The target is a cytosolic protein from Borrelia, or possibly one domain of it: MKILKVVNYIFSLYEANINRMEQNEAIKLLSELEEIIRINIEIIKNSEEYYNQDENAKYISQLRNKRNKIMNSYIKILKEA

The starting binder is a nanobody (VHH) of 126 residues: QVQLVESGGGLVQAGGSLRLSCAVSGRTYSINVYGWFRQAPGKEREFVAGITGDGSSTYVADSAKGRFTISRDNAKNSVYLQMDSLKPEDTALYYCAADEDNFIAFIDDPDDYDYWGQGTQVTVSS

Predicted complex (target, then binder):
């Protein structure tokens, strides 16, 4: 699963930077991971219930883009830290 | 449900330029990553450049930095690879790839792309 692969990658970057990261940055990252999990649960629920409608596919695409934008932003910050 | 068709390849002298195009059709709103890959004879498929579906971020392989630029035209459903200062080692079959659920961190992994074009040949003579 791609999402688990990305989450593991984020945790490895976080681990590498924990001693240099300010506490408030770490707390914010954890709260954003919570949001990512919530969005991914919604994606899974809609993927299982609505296979044949264009509106459902569009909604899933929007959720993926929102989730991926958050994740990509944090990966960039962690790599630049 | 997504089809990719590359064009713009050809024969060019070293130091020259080419612009590759990738026409994307089907459920294009669902694509969140595009990539260009290449494969030279006897070599593995290698990442060249990638772009997010919304165009917000681009990535270029070290071998192509400063020479190649990836871009996207959302209105035309097209992805472009501008290749400048071409070298004989750039000779390869160039593929456009796309995926509906890939991430920037893995933009260079061909195993994470579900949709592929047929490829367009680029030959750079010395």
């Amino acid at each position: 699963m791609k999402i688990l692969k990305v989450v593991n990658y984020i945790f490895s970057l976080y681990e590498a930077n924990i001693n240099r990261m300010e506490q408030n940055e770490a707390i914010k990252l954890l709260s954003e991971l919570e949001e990512i999990i919530r969005i991914n649960i919604e994606i899974i629920k809609n993927s299982e219930e609505y296979y044949n409608q264009d509106e459902n596919a569009k909604y899933i695409s929007q959720l993926r883009n929102k989730r991926n934008k958050i994740m990509n932003s944090y990966i960039k910050i962690l790599k630049e830290a | 449900q997504v089809q990719l068709v590359e064009s713009g390849g050809g024969l060019v002298q070293a130091g020259g330029s080419l612009r590759l195009s990738c026409a994307v059709s089907g459920r294009t709103y669902s694509i969140n990553v595009y990539g260009w890959f290449r494969q030279a004879p006897g070599k593995e498929r290698e990442f060249v450049a990638g772009i997010t579906g919304d165009g917000s971020s681009t990535y270029v392989a070290d071998s192509a930095k400063g020479r190649f630029t990836i871009s996207r035209d959302n209105a035309k459903n097209s992805v472009y690879l501008q290749m400048d200062s071409l070298k004989p080692e750039d000779t390869a079959l160039y593929y456009c790839a796309a995926d509906e659920d890939n991430f920037i961190a893995f933009i260079d992994d061909p195993d994470d792309y579900d949709y592929w074009g047929q490829g367009t040949q680029v030959t750079v003579s010395s």

The site is mostly helical. It takes in target residues near the N-terminus, from Lys2 to Tyr9, and along a stretch from Asn52 to Lys79. Numbering runs sequentially along each chain, with no antibody scheme, and all mutations are in the binder. Every structure and every effect on binding here is a computer's judgement of a predicted interface, and none is measured. Each variant is built on and compared with the parent, the best design so far.

Q: Does the variant with p.Asn102His and p.Ile104Tyr hold on to the target more tightly?

A: Seemingly not; its predicted grip stays similar. Both mutations put rings capable of hydrogen bonding into CDR3, the binder's third antigen-binding loop. Neither the starting design nor the variant can be placed reliably on the target, so there are no contacts to compare. The starting design remains the parent.

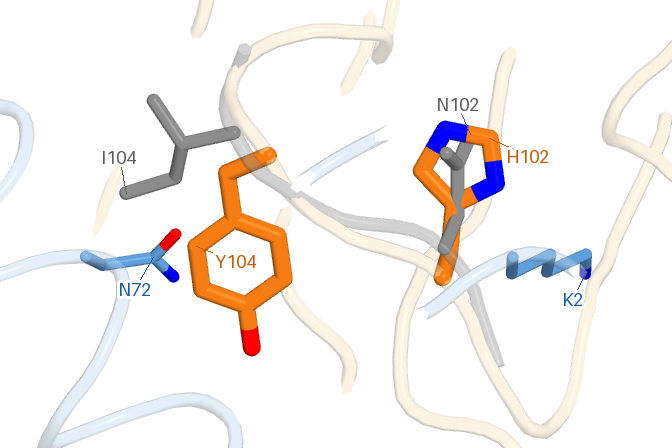
Binder mutations p.Asn102His and p.Ile104Tyr with target Lys2 and Asn72; in close-ups, old side chains are gray, new ones orange and target residues blue. Only one of the repeated predictions is pictured each time, with dashes for its possible hydrogen bonds; the discussion ignores those that don't recur across predictions.

Q: Assume p.Asn102Leu is introduced. Is binding predicted to drop?

A: No, it's predicted to stay level. A polar amide in CDR3 becomes a hydrophobic side chain of similar size, and the binder's placement is still uncertain. The mutation is not kept.

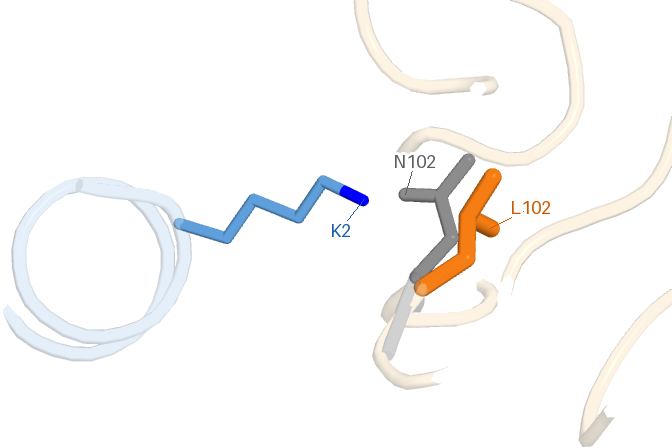
Binder mutation p.Asn102Leu with target Lys2.

Q: Do p.Asp101Glu and p.Ile104Ala leave binding intact?

A: Yes, modelled binding is essentially untouched. Within CDR3, position 101 keeps its negative charge on a longer arm, while position 104 loses bulk. No dependable pose emerges, and the parent stays.

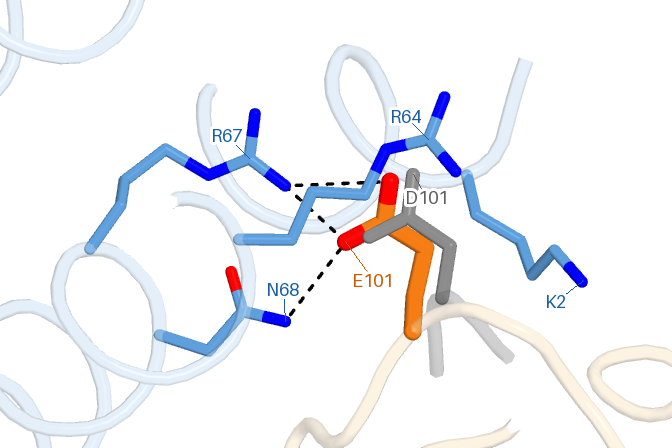
Binder mutation p.Asp101Glu with target Lys2, Arg64, Arg67 and Asn68.

Q: Frankly, is p.Phe103Leu bad news for binding?

A: No, the prediction is neutral. This CDR3 position loses its aromatic ring but remains hydrophobic. Its partners cannot be assigned in either design, and Phe103 is retained.

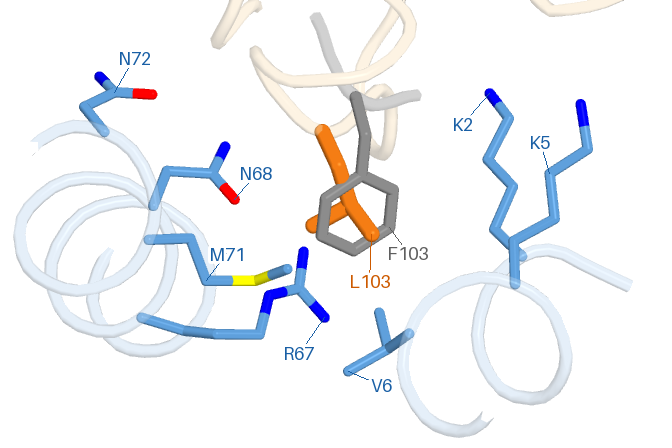
Binder mutation p.Phe103Leu with target Lys2, Lys5, Val6, Arg67, Asn68, Met71 and Asn72.

Q: Does the variant with p.Tyr29Ile and p.Asp101Thr hold on more tightly?

A: Seemingly not; its predicted grip loosens. CDR1 loses an aromatic ring and its hydroxyl, and CDR3 loses a negative charge. Both poses are too uncertain to explain the drop, and neither mutation can be blamed alone. Both are discarded.

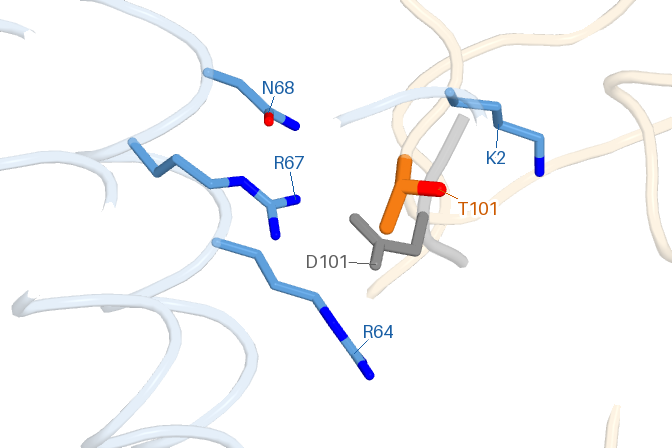
Binder mutation p.Asp101Thr with target Lys2, Arg64, Arg67 and Asn68.

Q: Suppose p.Phe103Arg is introduced. Is binding predicted to drop?

A: Yes, it's predicted to drop, so Phe103 stays. Since leucine is tolerated here and positively charged arginine is not, the position may prefer a hydrophobic side chain. There are no trustworthy contacts to confirm that inference.

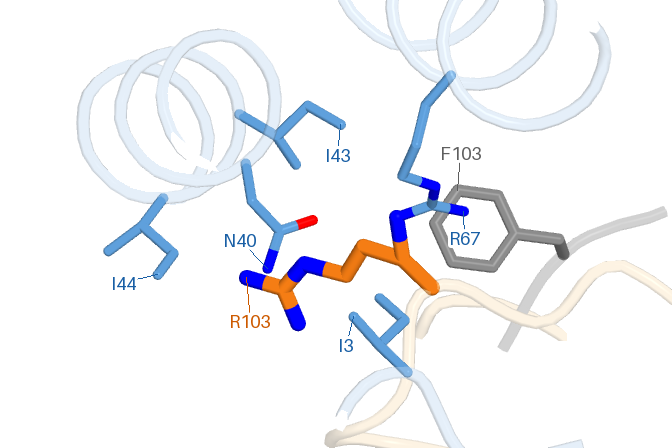
Binder mutation p.Phe103Arg, with the old binder laid onto the new pose, beside target Ile3, Asn40, Ile43, Ile44 and Arg67.

Q: Does p.Ile104Leu leave binding intact?

A: Yes, computed binding is about the same. The mutation only moves a branch within a hydrophobic CDR3 side chain, and how the binder sits remains unresolved. The parent is unchanged.

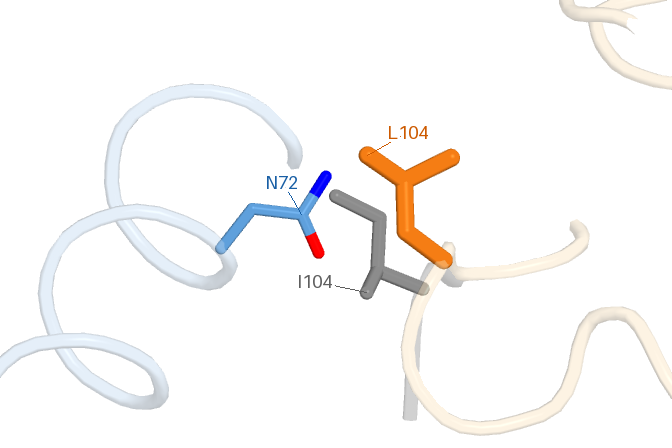
Binder mutation p.Ile104Leu with target Asn72.

Q: Are p.Asp99Gln and p.Asp109Trp bad news for binding?

A: No, they are predicted to be neutral. CDR3 trades two acids for an amide and a large aromatic ring without settling into a clear position on the target. Neither mutation is carried forward.

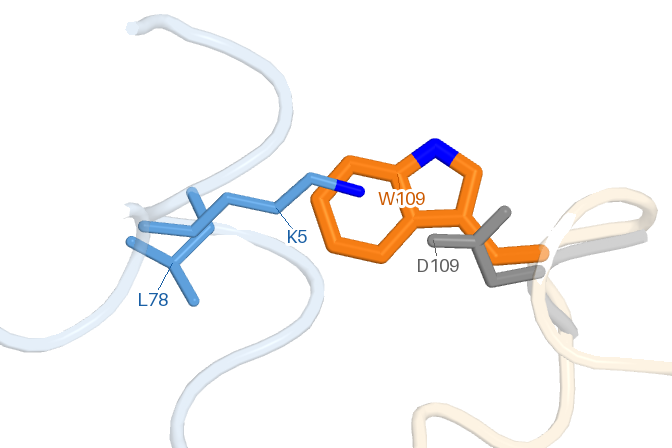
Binder mutation p.Asp109Trp, with the old binder laid onto the new pose, beside target Lys5 and Leu78.

Q: Does the variant with p.Asp99Gln alone hold on more tightly?

A: Seemingly not; its modelled grip stays similar. Removing this CDR3 charge makes little difference with or without Trp109, at least in a binder whose pose is undefined. Asp99 stays.

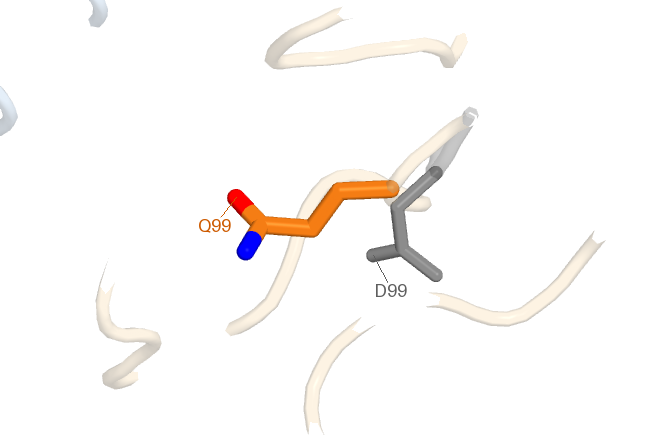
Binder mutation p.Asp99Gln, with the old binder laid onto the new pose and no target residue close enough to draw.

Q: Assume p.Ala105Asp and p.Asp112Ile are introduced. Is binding predicted to drop?

A: No, it's predicted to rise, and this variant becomes the parent. Where there was no reliable pose, CDR3 now makes definite contacts. Binder Asp105 hydrogen bonds to target Tyr9, forms a salt bridge with target Lys79 and rests against both. Binder Ile112 lies against target Lys2 and hydrogen bonds to it through the binder backbone.

An acid complements a lysine's positive tip, while isoleucine can cover a lysine's hydrocarbon stem. Either could help, but the mutations arrive together and the credit cannot be divided.

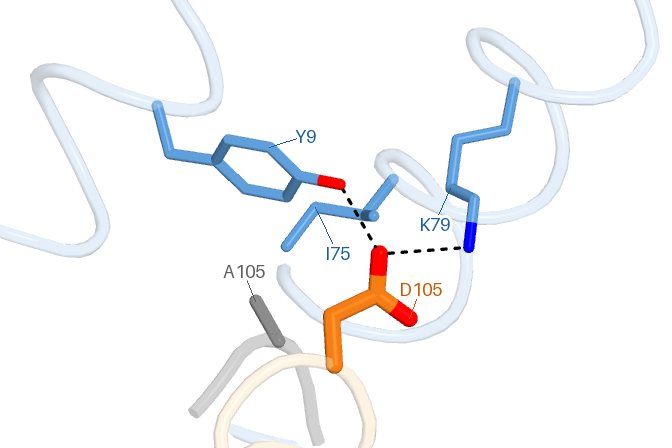
Binder mutation p.Ala105Asp with target Tyr9, Ile75 and Lys79.

Q: Does p.Glu100Thr leave binding intact?

A: Yes, predicted binding is essentially untouched. In the parent's CDR3, Glu100 leans on target Arg64 and forms a salt bridge with it. The shorter, neutral threonine makes a hydrogen bond instead. Meanwhile binder Asp114 gains a salt bridge to the same arginine, which may compensate, and binder Asn32 loses its hydrogen bond to target Asn65. The parent keeps Glu100.

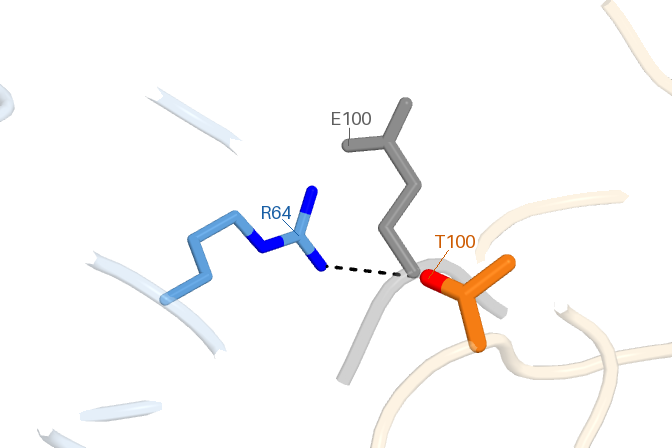
Binder mutation p.Glu100Thr with target Arg64.

Q: Plainly put, are p.Ile104Val and p.Asp105Gly bad news for binding?

A: No, the computed news is neutral. Binder Val104 keeps the backbone hydrogen bond to target Asn72 and adds packing against target Asn72, Ile75 and Lys76. Gly105, with no side chain, gives up the contacts with target Tyr9 and Lys79. Binder Tyr29, Asn32 and Phe106 also lose contacts with target Lys58, Asn65 and Lys5, respectively.

The new packing may offset these losses, or Asp105 may matter less than its contacts suggest. Neither mutation is kept.

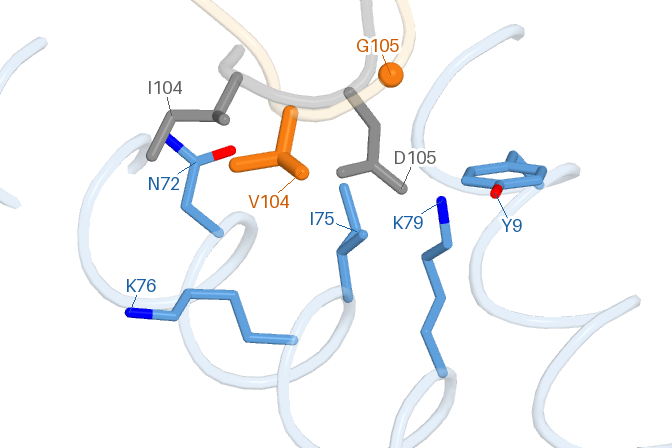
Binder mutations p.Ile104Val and p.Asp105Gly with target Tyr9, Asn72, Ile75, Lys76 and Lys79.

Q: Does the p.Asp111Tyr variant hold on to the target more tightly?

A: Seemingly not; its predicted grip is much the same. In CDR3, Asp111 forms a salt bridge with target Lys5. Tyrosine instead lies across target Met1, Lys2 and Lys5 and hydrogen bonds to the Met1 backbone. This looks like an even trade for the charge pair, and Asp111 stays.

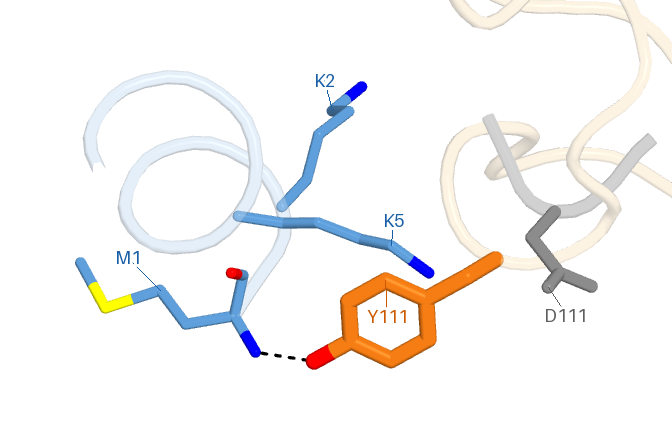
Binder mutation p.Asp111Tyr with target Met1, Lys2 and Lys5.

Q: Suppose p.Glu100Gly and p.Asp101Trp are introduced. Is binding predicted to drop?

A: Yes, it's predicted to drop steeply, and the variant is discarded. In the parent, Glu100 pairs with target Arg64. Asp101 forms salt bridges with target Lys2, Arg64 and Arg67, and both touches and hydrogen bonds to target Asn68. With both acids replaced, the binder no longer has a credible pose.

This positive cluster probably needs negative charge opposite it. Tryptophan's bulk or glycine's flexibility could also contribute. The tolerance of Thr100 casts suspicion on position 101, but no variant isolates it.

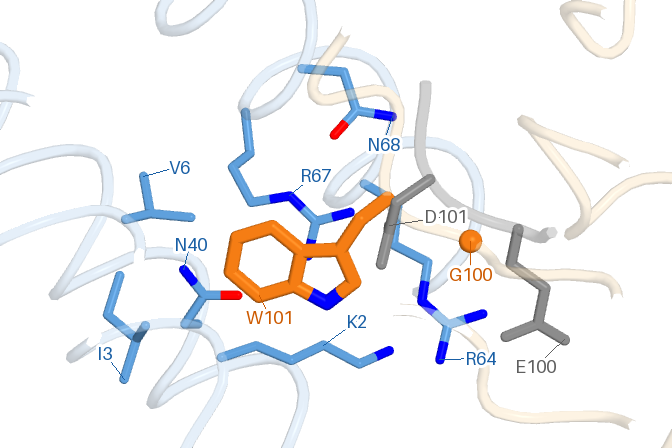
Binder mutations p.Glu100Gly and p.Asp101Trp with target residues including Lys2, Arg64, Arg67 and Asn68.

Q: Does p.Asn32Lys leave binding intact?

A: Yes, and it greatly improves predicted binding, making this variant the parent. In CDR1, Asn32 hydrogen bonds to target Asn65, whereas the longer, positively charged lysine only grazes it. Elsewhere, binder Asn102 gains a hydrogen bond to target Asn72. The gain belongs to this one mutation, but the modest contact changes do not explain its size. Lysine may help indirectly by altering how the loops sit.

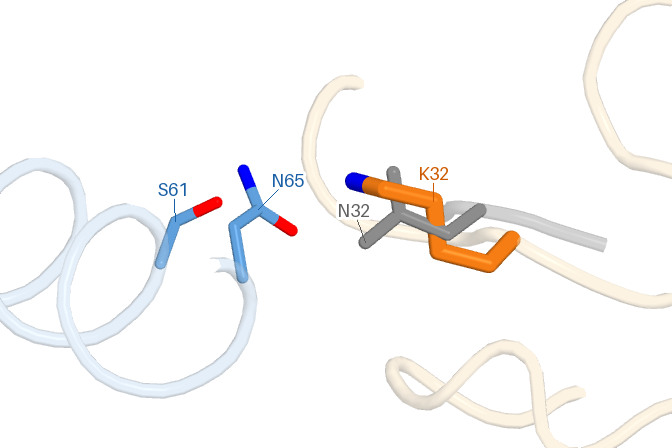
Binder mutation p.Asn32Lys with target Ser61 and Asn65.

Q: Honestly, is p.Ser57Thr bad news for binding?

A: No, it's expected to be neutral. Neither serine nor threonine at this CDR2 position keeps up a contact with the target, so the extra methyl group probably has nothing to engage. Ser57 stays.

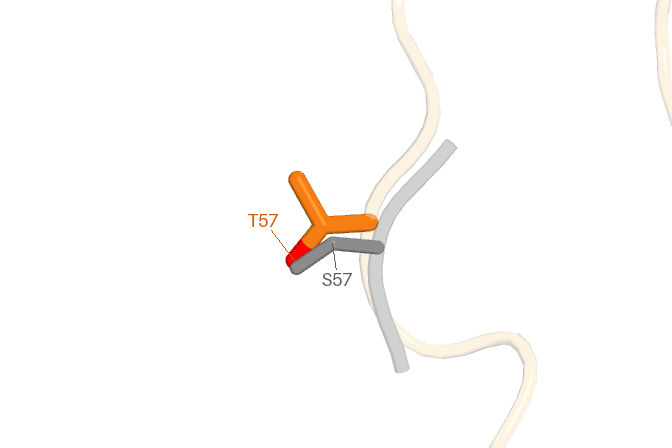
Binder mutation p.Ser57Thr, with no target residue close enough to draw.

Q: Does the variant with p.Ser30Ile and p.Ile104Pro hold on more tightly?

A: Seemingly yes; its predicted grip tightens, and both mutations are kept. Neither position has a lasting target contact in the parent. Now Ile30 in CDR1 brushes target Ala57 and Ser61, and Pro104 in CDR3 just reaches target Asn72.

New hydrogen bonds appear along CDR1: binder Arg27 to the backbone of target Asn52, binder Tyr29 to target Asp54, and binder Lys32 to target Ser61. Binder Asn102 loses a hydrogen bond to target Asn72, though its backbone makes one, and binder Asp111 loses its packing against target Lys5. Proline may stiffen CDR3 and isoleucine may help seat CDR1, but their effects cannot be separated.

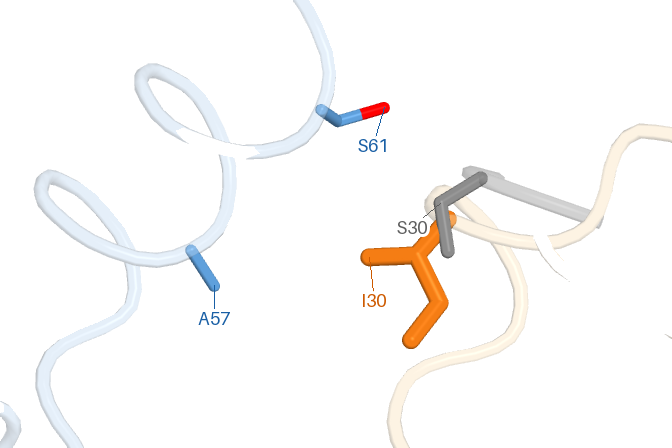
Binder mutation p.Ser30Ile with target Ala57 and Ser61.

This variant is the best overall, carrying p.Ser30Ile, p.Asn32Lys, p.Ile104Pro, p.Ala105Asp and p.Asp112Ile. It is predicted to bind far better than the start, with moderate confidence in the modelled interface. Its sequence is: QVQLVESGGGLVQAGGSLRLSCAVSGRTYIIKVYGWFRQAPGKEREFVAGITGDGSSTYVADSAKGRFTISRDNAKNSVYLQMDSLKPEDTALYYCAADEDNFPDFIDDPDIYDYWGQGTQVTVSS

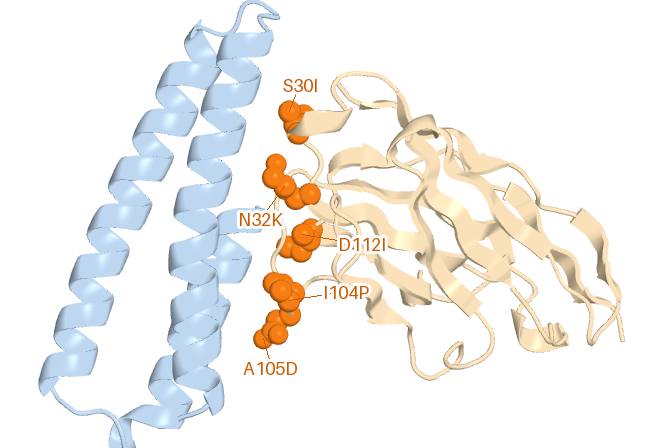
The whole final complex, with the target pale blue, the binder pale orange and side chains that differ from the start as orange spheres.

Against this target, the predictions favor an acidic CDR3 facing the site's lysines and arginines. Binder Asp101 sits among target Lys2, Arg64 and Arg67. Around it, binder Asp99 and Asp114 pair with target Lys2, Glu100 with target Arg64, Asp109 and Asp111 with target Lys5, and Asp105 with target Lys79. The acids at 100, 105 and 111 appear replaceable when other contacts form.

Between the charges, the favored design has hydrophobic side chains: binder Phe103 against target Ile3, Val6 and Met71, Phe106 against target Lys5, Val6 and Tyr9, and Ile112 along target Lys2. In CDR1, the predictions favor lysine at 32, with binder Arg27 and Tyr29 supplying hydrogen bonds and packing. Ile30 with Pro104, like Asp105 with Ile112, is supported only as a pair.

The changes the predictions argue against are arginine at binder position 103 and, most of all, replacing the acids at 100 and 101 with glycine and tryptophan. Both variants that remove the charge at 101 fare worse, and although each carries a second mutation, an acid there is the safer choice.